Client: The target is a TIGR03067 domain-containing protein from Tautonia.

Target sequence: MIGLAALLPILLASPGPDDGAPGRPDDLRRHQGTWAVVRSIRDGEEGPVDAMKEITRVVEGDRVVWERSGEPFAATRFELDPDADPKAIDLIPEGGPNRGEKVLGIYAFEDDLLVLCTADAGRPRPTSFEAGPGSGTTLMTFRRLDPADAPPPGDSP

Starting binder sequence: SSLEEKMEKILKKYKKKLREIYPKDEEQRKLLEKVLEKILREHKRKLRRAQRSGEKTGPGSEEGVLRELTRSLSSFLYYVKLAAGVKA

Predicted starting complex, target first:
């Protein structure tokens, strides 16, 4: 009978998923989940604090769904280029005036935060994480939500 | 009440702003208008609580609820624009 002893080496050989090695699956995986807005700066102006509590960015696969209190209100596809410097993200809105257009951005992970800087549609990709007046950019910081703290689903008749 | 009428006028103002953002995408605009209407309903419930409590000032007062409604609608449109990649 070797079942228990054989399982222990497998568990020890599978340390935590983050050993510091770079990779496309690591960045795509790190984008997954539900994110709360911690800070937003758009054209040098701070975003509204109270609404940040209700707004979540939900990432599943290559798709972002924006929710308010658990109810979807917008969606985008995204594509990553983790080999760019800064690391690049293209957002492709699924609706609205820029449907199908690439919205160009950059991203970084800082500890458990996601930092995203995006330019308004039609503007060039940002080269730094700044959103000063007249820049046409938005600098956002997100914190991953504990799944237990995620907003409840909004579809209840 | 005249306060509920004021809230409806505020909602109309924000629906007009939404049409300026989404002049052509009627399906998406209708979805977003439903969210604005839900925000209004949430604040109508708060208004009725404020009327029962009798508070005259602060966030639990009738005027506090109106200010909160305006902030909630404005804040929602902020994130709608952000998600759409629309100029601020």
């Amino acid at each position: 009978m070797i079942g228990l002893a054989a399982l222990l080496p497998i568990l020890l050989a599978s340390p935590g998923p983050d050993d510091g090695a770079p990779g496309r699956p690591d960045d795509l995986r790190r984008h997954q989940g539900t994110w709360a807005v911690v800070r937003s700066i758009r054209d040098g102006e701070e975003g509204p604090v109270d609404a940040m509590k209700e707004i979540t960015r939900v990432v599943e696969g290559d798709r972002v769904v924006w929710e308010r209190s658990g109810e979807p209100f917008a969606a985008t596809r995204f594509e990553l280029d983790p080999d760019a410097d800064p690391k690049a993200i293209d957002l492709i809105p699924e609706g609205g005036p820029n449907r199908g257009e690439k919205v160009l951005g950059i991203y970084a992970f800082e500890d458990d935060l996601l930092v995203l800087c995006t330019a308004d549609a039609g503007r060039p990709r940002p080269t730094s994480f700044e959103a000063g007046p007249g820049s046409g950019t938005t600098l956002m910081t997100f914190r991953r939500l504990d799944p237990a703290d995620a907003p409840p689903p909004g579809d209840s008749p | 009440s005249s306060l509920e009428e004021k809230m409806e006028k505020i909602l109309k103002k924000y629906k007009k702003k939404l049409r300026e953002i989404y002049p052509k995408d009627e399906e998406q605009r209708k979805l977003l208008e439903k969210v604005l209407e839900k925000i209004l309903r949430e604040h109508k419930r708060k208004l009725r609580r404020a009327q029962r409590s009798g508070e005259k000032t602060g966030p639990g007062s009738e005027e506090g609820v109106l200010r909160e409604l305006t902030r909630s609608l404005s804040s929602f449109l902020y994130y709608v624009k952000l998600a759409a990649g629309v100029k601020a």

Consultant: Every structure and outcome here is a computer prediction, with no lab measurement behind it.

Client: The first trial is Q28N+L31V+S75D+K87F. Binder Gln28 hydrogen-bonds to the backbone of target Phe73, which Leu31 also contacts. Ser75 meets target Pro48, and Lys87 grazes target Arg42 and Asp120. Estimate whether this improves, impairs or maintains binding.

Consultant: It likely improves binding, and this design becomes the reference. Asp75 adds target Ala51, and Phe87 lies against Arg42, while Asn28 and Val31 make only glancing contacts. Replacing a positive charge beside arginine with a ring may help, but no edit is isolated.

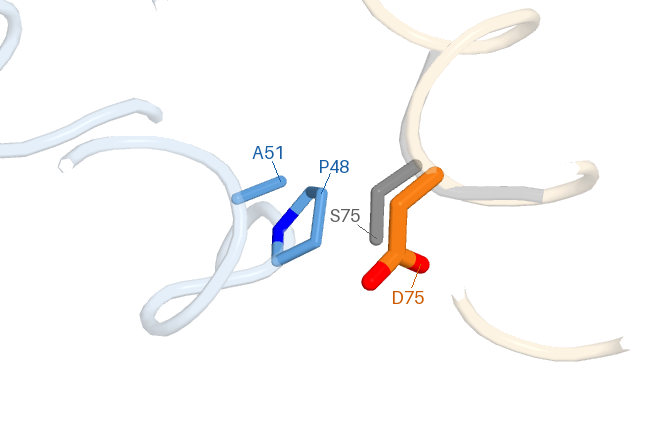
S75D beside target Pro48 and Ala51, with the old side chain gray, the new one orange and target residues blue. Each close-up shows one of several predicted models, with close polar atoms joined by dashes; the description keeps to bonds found in a majority of the models.

Client: Binder Tyr22 covers the target's loop from Gly95 to Pro97, and Glu42 forms a salt bridge with target Arg68. What impact does Y22W+E42N have?

Consultant: Predicted binding strength decreases. Trp22 keeps the glycines but loses Pro97, and Asn42 trades the bridge for a hydrogen bond to target Asp155. Either loss could be responsible.

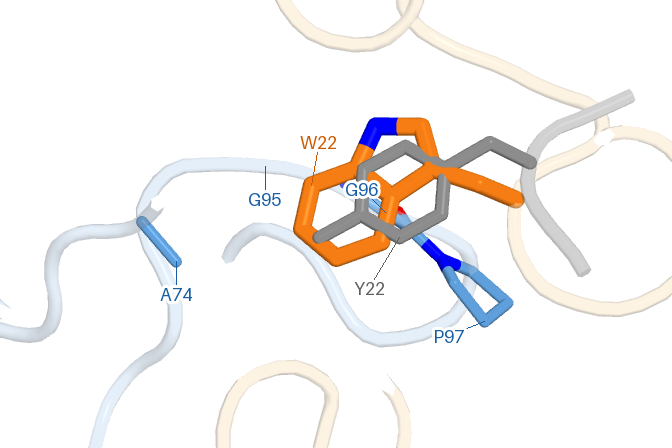
Y22W with target Ala74, Gly95, Gly96 and Pro97.

Client: Does D75F+A83S make a weaker binder? In the binder's third helix, Asp75 touches target Pro48 and Ala51, and Ala83 rests against target Trp66.

Consultant: Yes, far weaker in the model, with a different pose. Phe75 retains only Ala51, and Ser83 leaves Trp66. The ring may be too bulky, or the hydroxyl may sit poorly on a nonpolar surface.

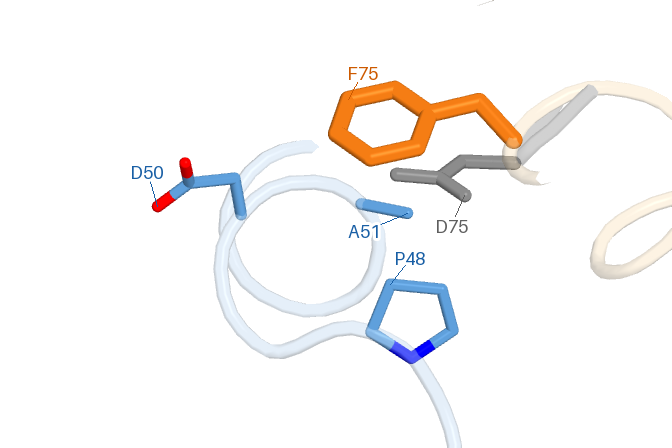
D75F with target Pro48, Asp50 and Ala51.

Client: Binder Ile39 leans on target Arg68, and Phe87 on target Arg42. Which way does affinity move with I39Q+F87M?

Consultant: Sharply downward, by prediction. The binder shifts, Gln39 only brushes target Glu54 and Arg68, Met87 finds no lasting partner, and binder Glu42 loses its salt bridge. Both original side chains probably steady the pose by lying along arginines.

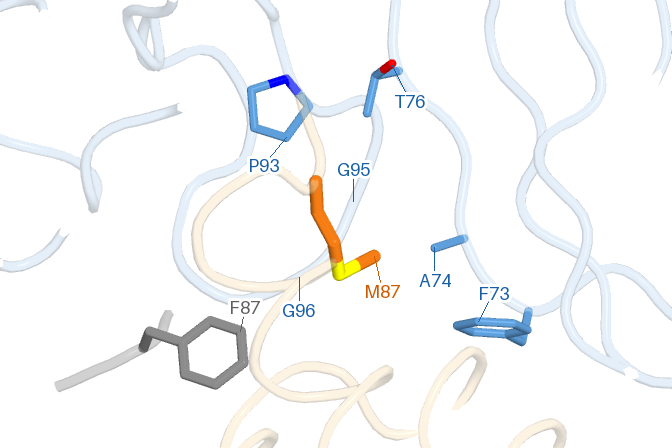
F87M with the designs superimposed, showing target Phe73, Ala74, Thr76, Pro93, Gly95 and Gly96.

Client: Binder Ile21 grazes target Pro97, Asp25 hydrogen-bonds to the target's Gly96 backbone, and Arg71 pairs with target Asp50. Tyr78 hydrogen-bonds to target Ser40 and covers Gly47 and Pro48. Is I21W+D25N+R71K+Y78V likely to strengthen binding?

Consultant: No, it probably weakens it greatly. The model cannot place the binder reliably, so there are no new contacts to read. Valine lacks tyrosine's reach and hydroxyl, making Y78V one plausible cause.

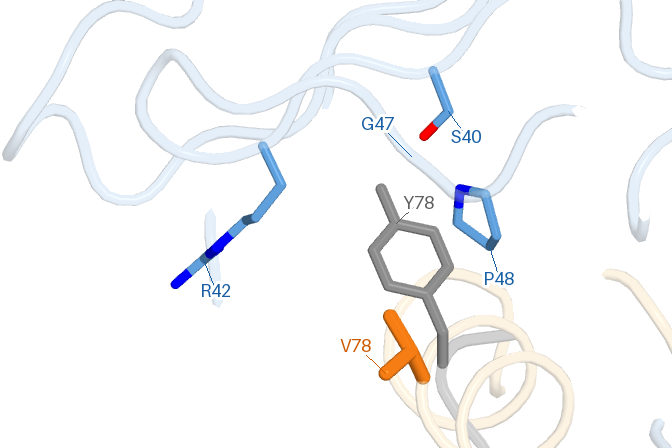
Y78V overlaid on the reference pose, with target Ser40, Arg42, Gly47 and Pro48.

Client: Binder Asp25 bonds to target Gly96, Val80 touches target Phe73, Ala83 target Trp66, and Phe87 target Arg42. What is your estimate for D25E+V80L+A83T+F87D?

Consultant: It likely impairs binding. Glu25 and Leu80 keep their partners, and Thr83 adds target Phe73 and Ala74. Asp87 bridges to Arg42 but sits near the like charge of target Asp120, while binder Tyr79 loses target Val37. Repulsion or crowding may outweigh the added contacts.

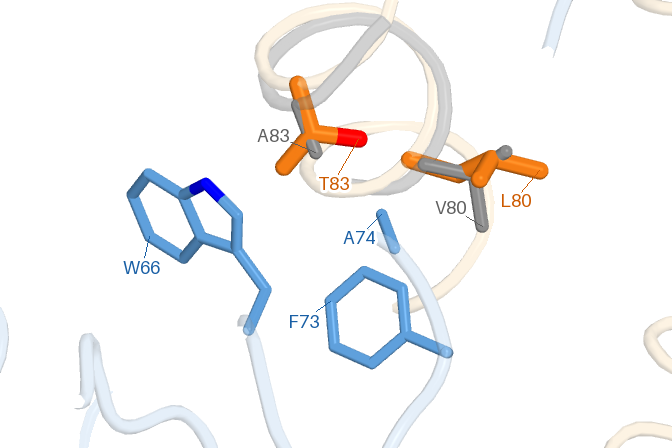
A83T and V80L with target Trp66, Phe73 and Ala74.

Client: Identify the impact of R71Y+Y78G. Binder Arg71 pairs with target Asp50, and Tyr78 spans target Ser40, Gly47 and Pro48.

Consultant: Predicted binding strength falls steeply, and no dependable pose emerges. Glycine removes the ring and tends to loosen a helix, while Tyr71 cannot form a salt bridge. Tyr78 again looks important, though both trials replacing it also change Arg71.

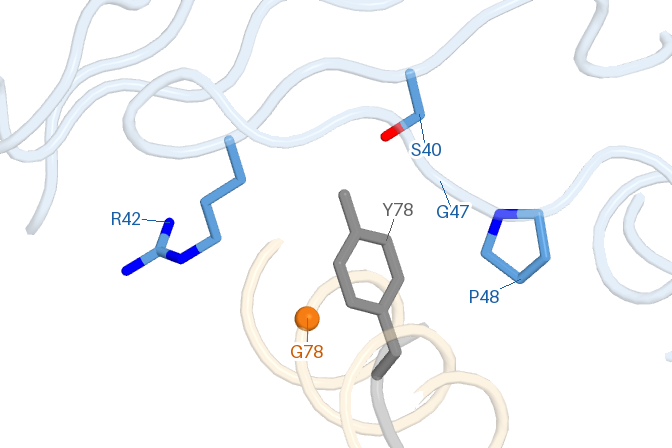
Y78G with target Ser40, Arg42, Gly47 and Pro48.

Client: Would Y22F+L32A+D75N+F87K weaken the binder? Its Tyr22 covers target Gly95 to Pro97, Leu32 meets target Phe73, Asp75 target Pro48 and Ala51, and Phe87 target Arg42.

Consultant: Yes, the prediction is a weaker binder. Phe22 keeps only Gly96, Ala32 falls short of Phe73, and Lys87 turns to target Asp120. Asn75 preserves its contacts, so the reduced nonpolar coverage elsewhere is the likelier explanation.

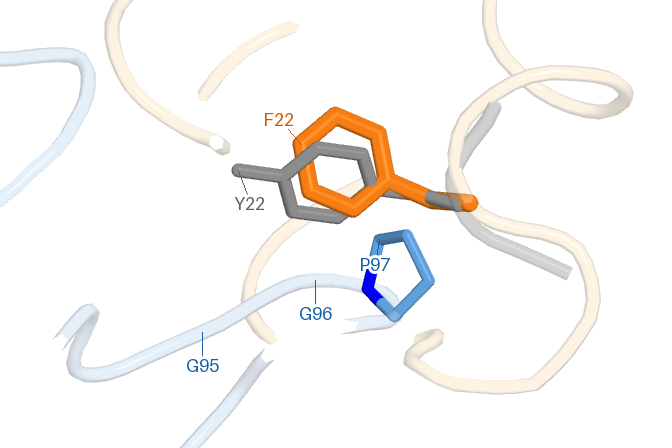
Y22F with target Gly95, Gly96 and Pro97.

Client: Binder Glu55, in a loop, has no lasting target contact. Leu82, in the third helix, sits among target Trp66, Thr138 and Met140. Where does affinity go with E55K+L82F?

Consultant: Upward, in the model, making this the new reference. Phe82 keeps those partners and also reaches target Leu116 and Thr118. The larger ring probably fills this mostly nonpolar pocket between strands more completely. Lys55 stays clear of the target, though an indirect contribution is possible.

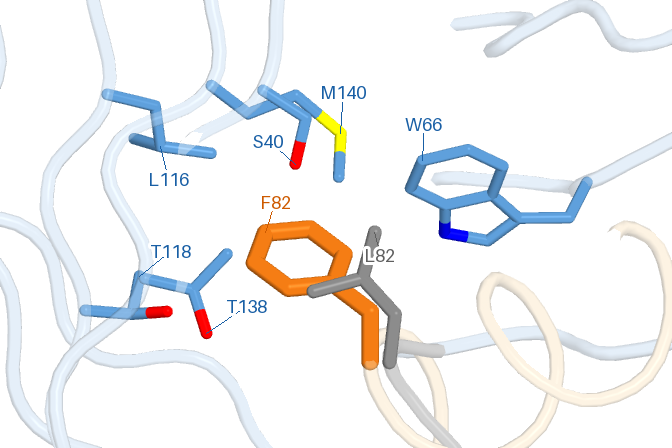
L82F with target Ser40, Trp66, Leu116, Thr118, Thr138 and Met140.

Client: Binder Tyr79 contacts target Val37, Pro48, Ile55 and Met140, and hydrogen-bonds to the Pro48 backbone. Gly85, just past the helix, makes backbone hydrogen bonds with target Asn98 and Ala121. Is Y79F+G85K likely to strengthen binding?

Consultant: No, it probably weakens it a great deal. The pose moves, Phe79 slides toward target Trp66 and Phe73, and binder Tyr78 loses its bond to Ser40. Lys85 gives up both backbone bonds and approaches the positive target Arg42. That spot may have no room for a side chain, though the missing hydroxyl at 79 could also matter.

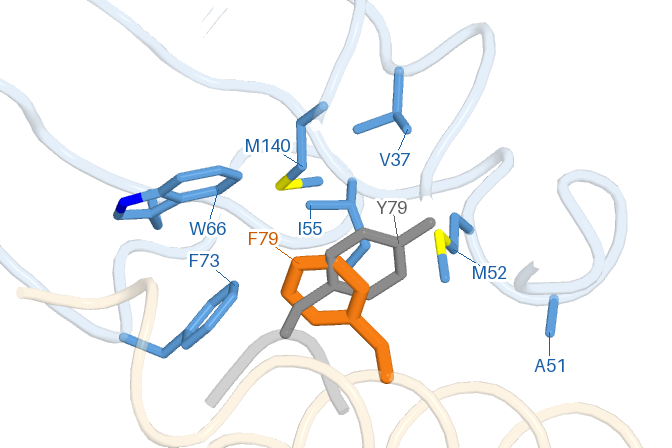
Y79F with target Val37, Ala51, Met52, Ile55, Trp66, Phe73 and Met140.

Client: Binder Tyr22 and Val86 both touch target Pro97, Tyr78 bonds to target Ser40, and Phe82 fills the Trp66 pocket. Does Y22A+Y78K+F82H+V86M improve, impair or maintain binding?

Consultant: It likely impairs it. Ala22 loses contact and Lys78 only skims target Pro48. The binder slips so that His82 takes Tyr78's place at Ser40 and Met86 enters the pocket. This suggests that the first site favors a hydrogen-bonding ring and the second a nonpolar side chain.

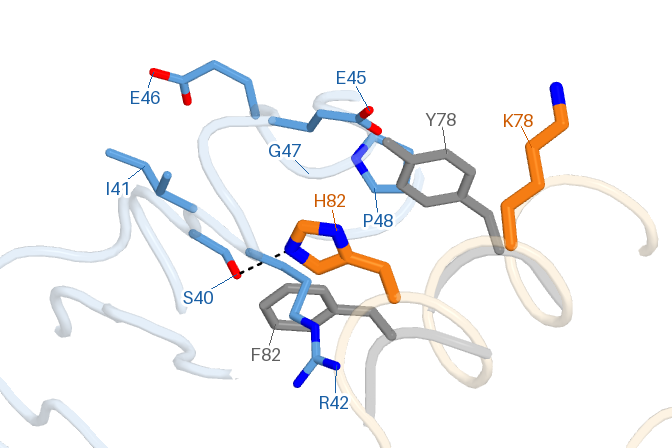
F82H and Y78K with the designs superimposed, showing target Ser40 to Arg42 and Glu45 to Pro48.

Client: Binder Gly85 bonds through its backbone to target Asn98 and Ala121, and Val86 rests on target Pro97. How does G85K+V86I affect binding strength?

Consultant: It is expected to drop sharply. In a shifted pose, Lys85 reaches target Thr118 and Thr138, close to Arg42, and Ile86 takes up a backbone bond with Asn98. Binder Phe82 loses Trp66, Thr138 and Met140. Accommodating the lysine seems to pull that ring from its pocket.

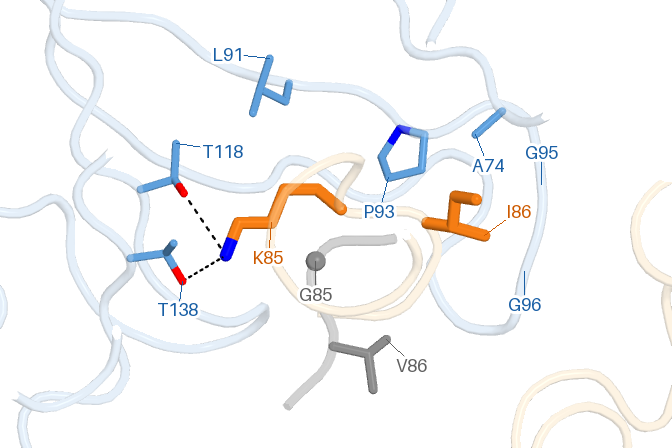
G85K and V86I with target Ala74, Leu91, Pro93, Gly95, Gly96, Thr118 and Thr138.

Client: Binder Lys38 pairs with target Glu71, and Glu42 with target Arg68. Phe76 lies against target Arg68 and Phe73, and Gly85 bonds to target Asn98 and Ala121. Might K38H+E42D+F76D+G85N be a weaker binder?

Consultant: Yes, much weaker by prediction, with no trustworthy placement. The edits plausibly disturb both salt bridges, put a charge where a ring sat and crowd the glycine's site. Their shares cannot be separated.

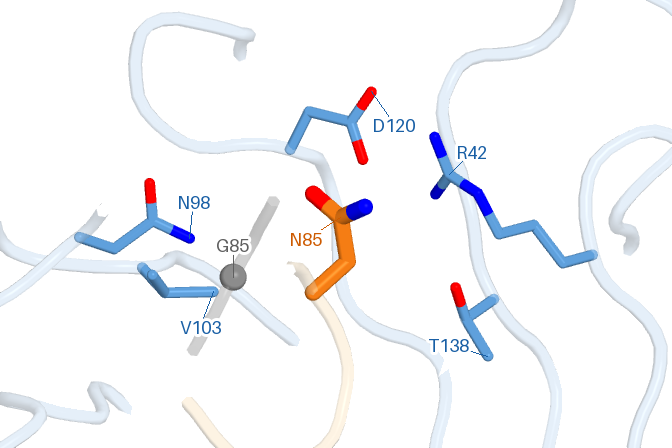
G85N with target Arg42, Asn98, Val103, Asp120 and Thr138.

Client: Which direction does affinity take with Y79F+V86I? Binder Tyr79 bonds to the target's Pro48 backbone beside Val37, Ile55 and Met140, and Val86 touches target Pro97.

Consultant: Predicted affinity stays about where it is, and the reference stands. Phe79 loses the hydrogen bond but keeps those neighbors and adds target Ala51 and Met52. Ile86 lightly touches Pro97 and Asn98. Since these edits are tolerated together, G85K is the likely cause of the large losses when it accompanies either.

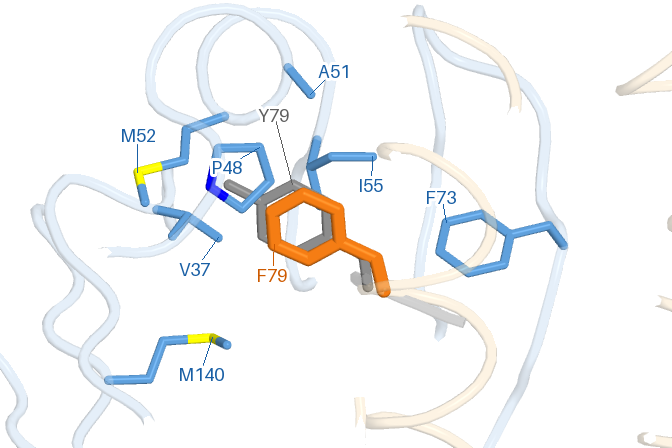
Y79F with target Val37, Pro48, Ala51, Met52, Ile55, Phe73 and Met140.

Client: Binder Val35 grazes target Arg68 and Phe73, and Phe76 lies against both. Lys38 pairs with target Glu71, and Ala84's backbone bonds to target Asn98. Is V35A+K38D+F76Y+A84G likely to strengthen binding?

Consultant: No, it probably weakens it severely, and the model settles on no reliable pose. Asp38 could repel Glu71, Tyr76's hydroxyl may not fit, and Gly84 may fray the helix end. Without contacts, these remain guesses.

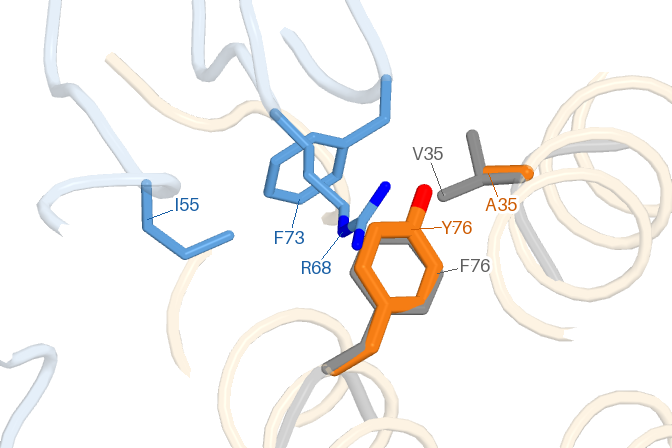
F76Y and V35A overlaid on the reference pose, with target Ile55, Arg68 and Phe73.

Client: Which design is best overall?

Consultant: The one carrying Q28N+L31V+E55K+S75D+L82F+K87F, which is predicted to bind better than the start and has a confidently modelled interface.

Final sequence: SSLEEKMEKILKKYKKKLREIYPKDEENRKVLEKVLEKILREHKRKLRRAQRSGKKTGPGSEEGVLRELTRSLSDFLYYVKFAAGVFA

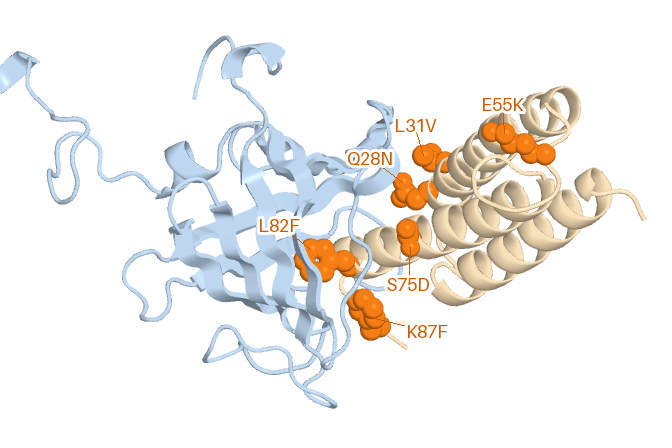
The final complex, with the target pale blue, the binder pale orange and side chains that differ from the start as orange spheres.

Client: What does this target want from a binder?

Consultant: The predictions favor a row of rings on the binder's third helix. Phe82 fills the target's Trp66 pocket, Tyr78 bonds to target Ser40, and Phe76 covers target Arg68 and Phe73. Either tyrosine or phenylalanine serves at 79. Beyond the helix, they favor glycine at 85, whose backbone bonds to the target, and Phe87 against target Arg42.

Around that core, they favor binder Tyr22 over target Pro97, nonpolar Leu32 and Ile39, and salt bridges from Lys38 and Glu42 to target Glu71 and Arg68. They disfavor a side chain at 85, bulk at 75, polar replacements for Ala83, charge at 87 and loss of the ring at 78. Because edits always come in groups, these preferences are inferences, best supported for Gly85 and the filled Trp66 pocket.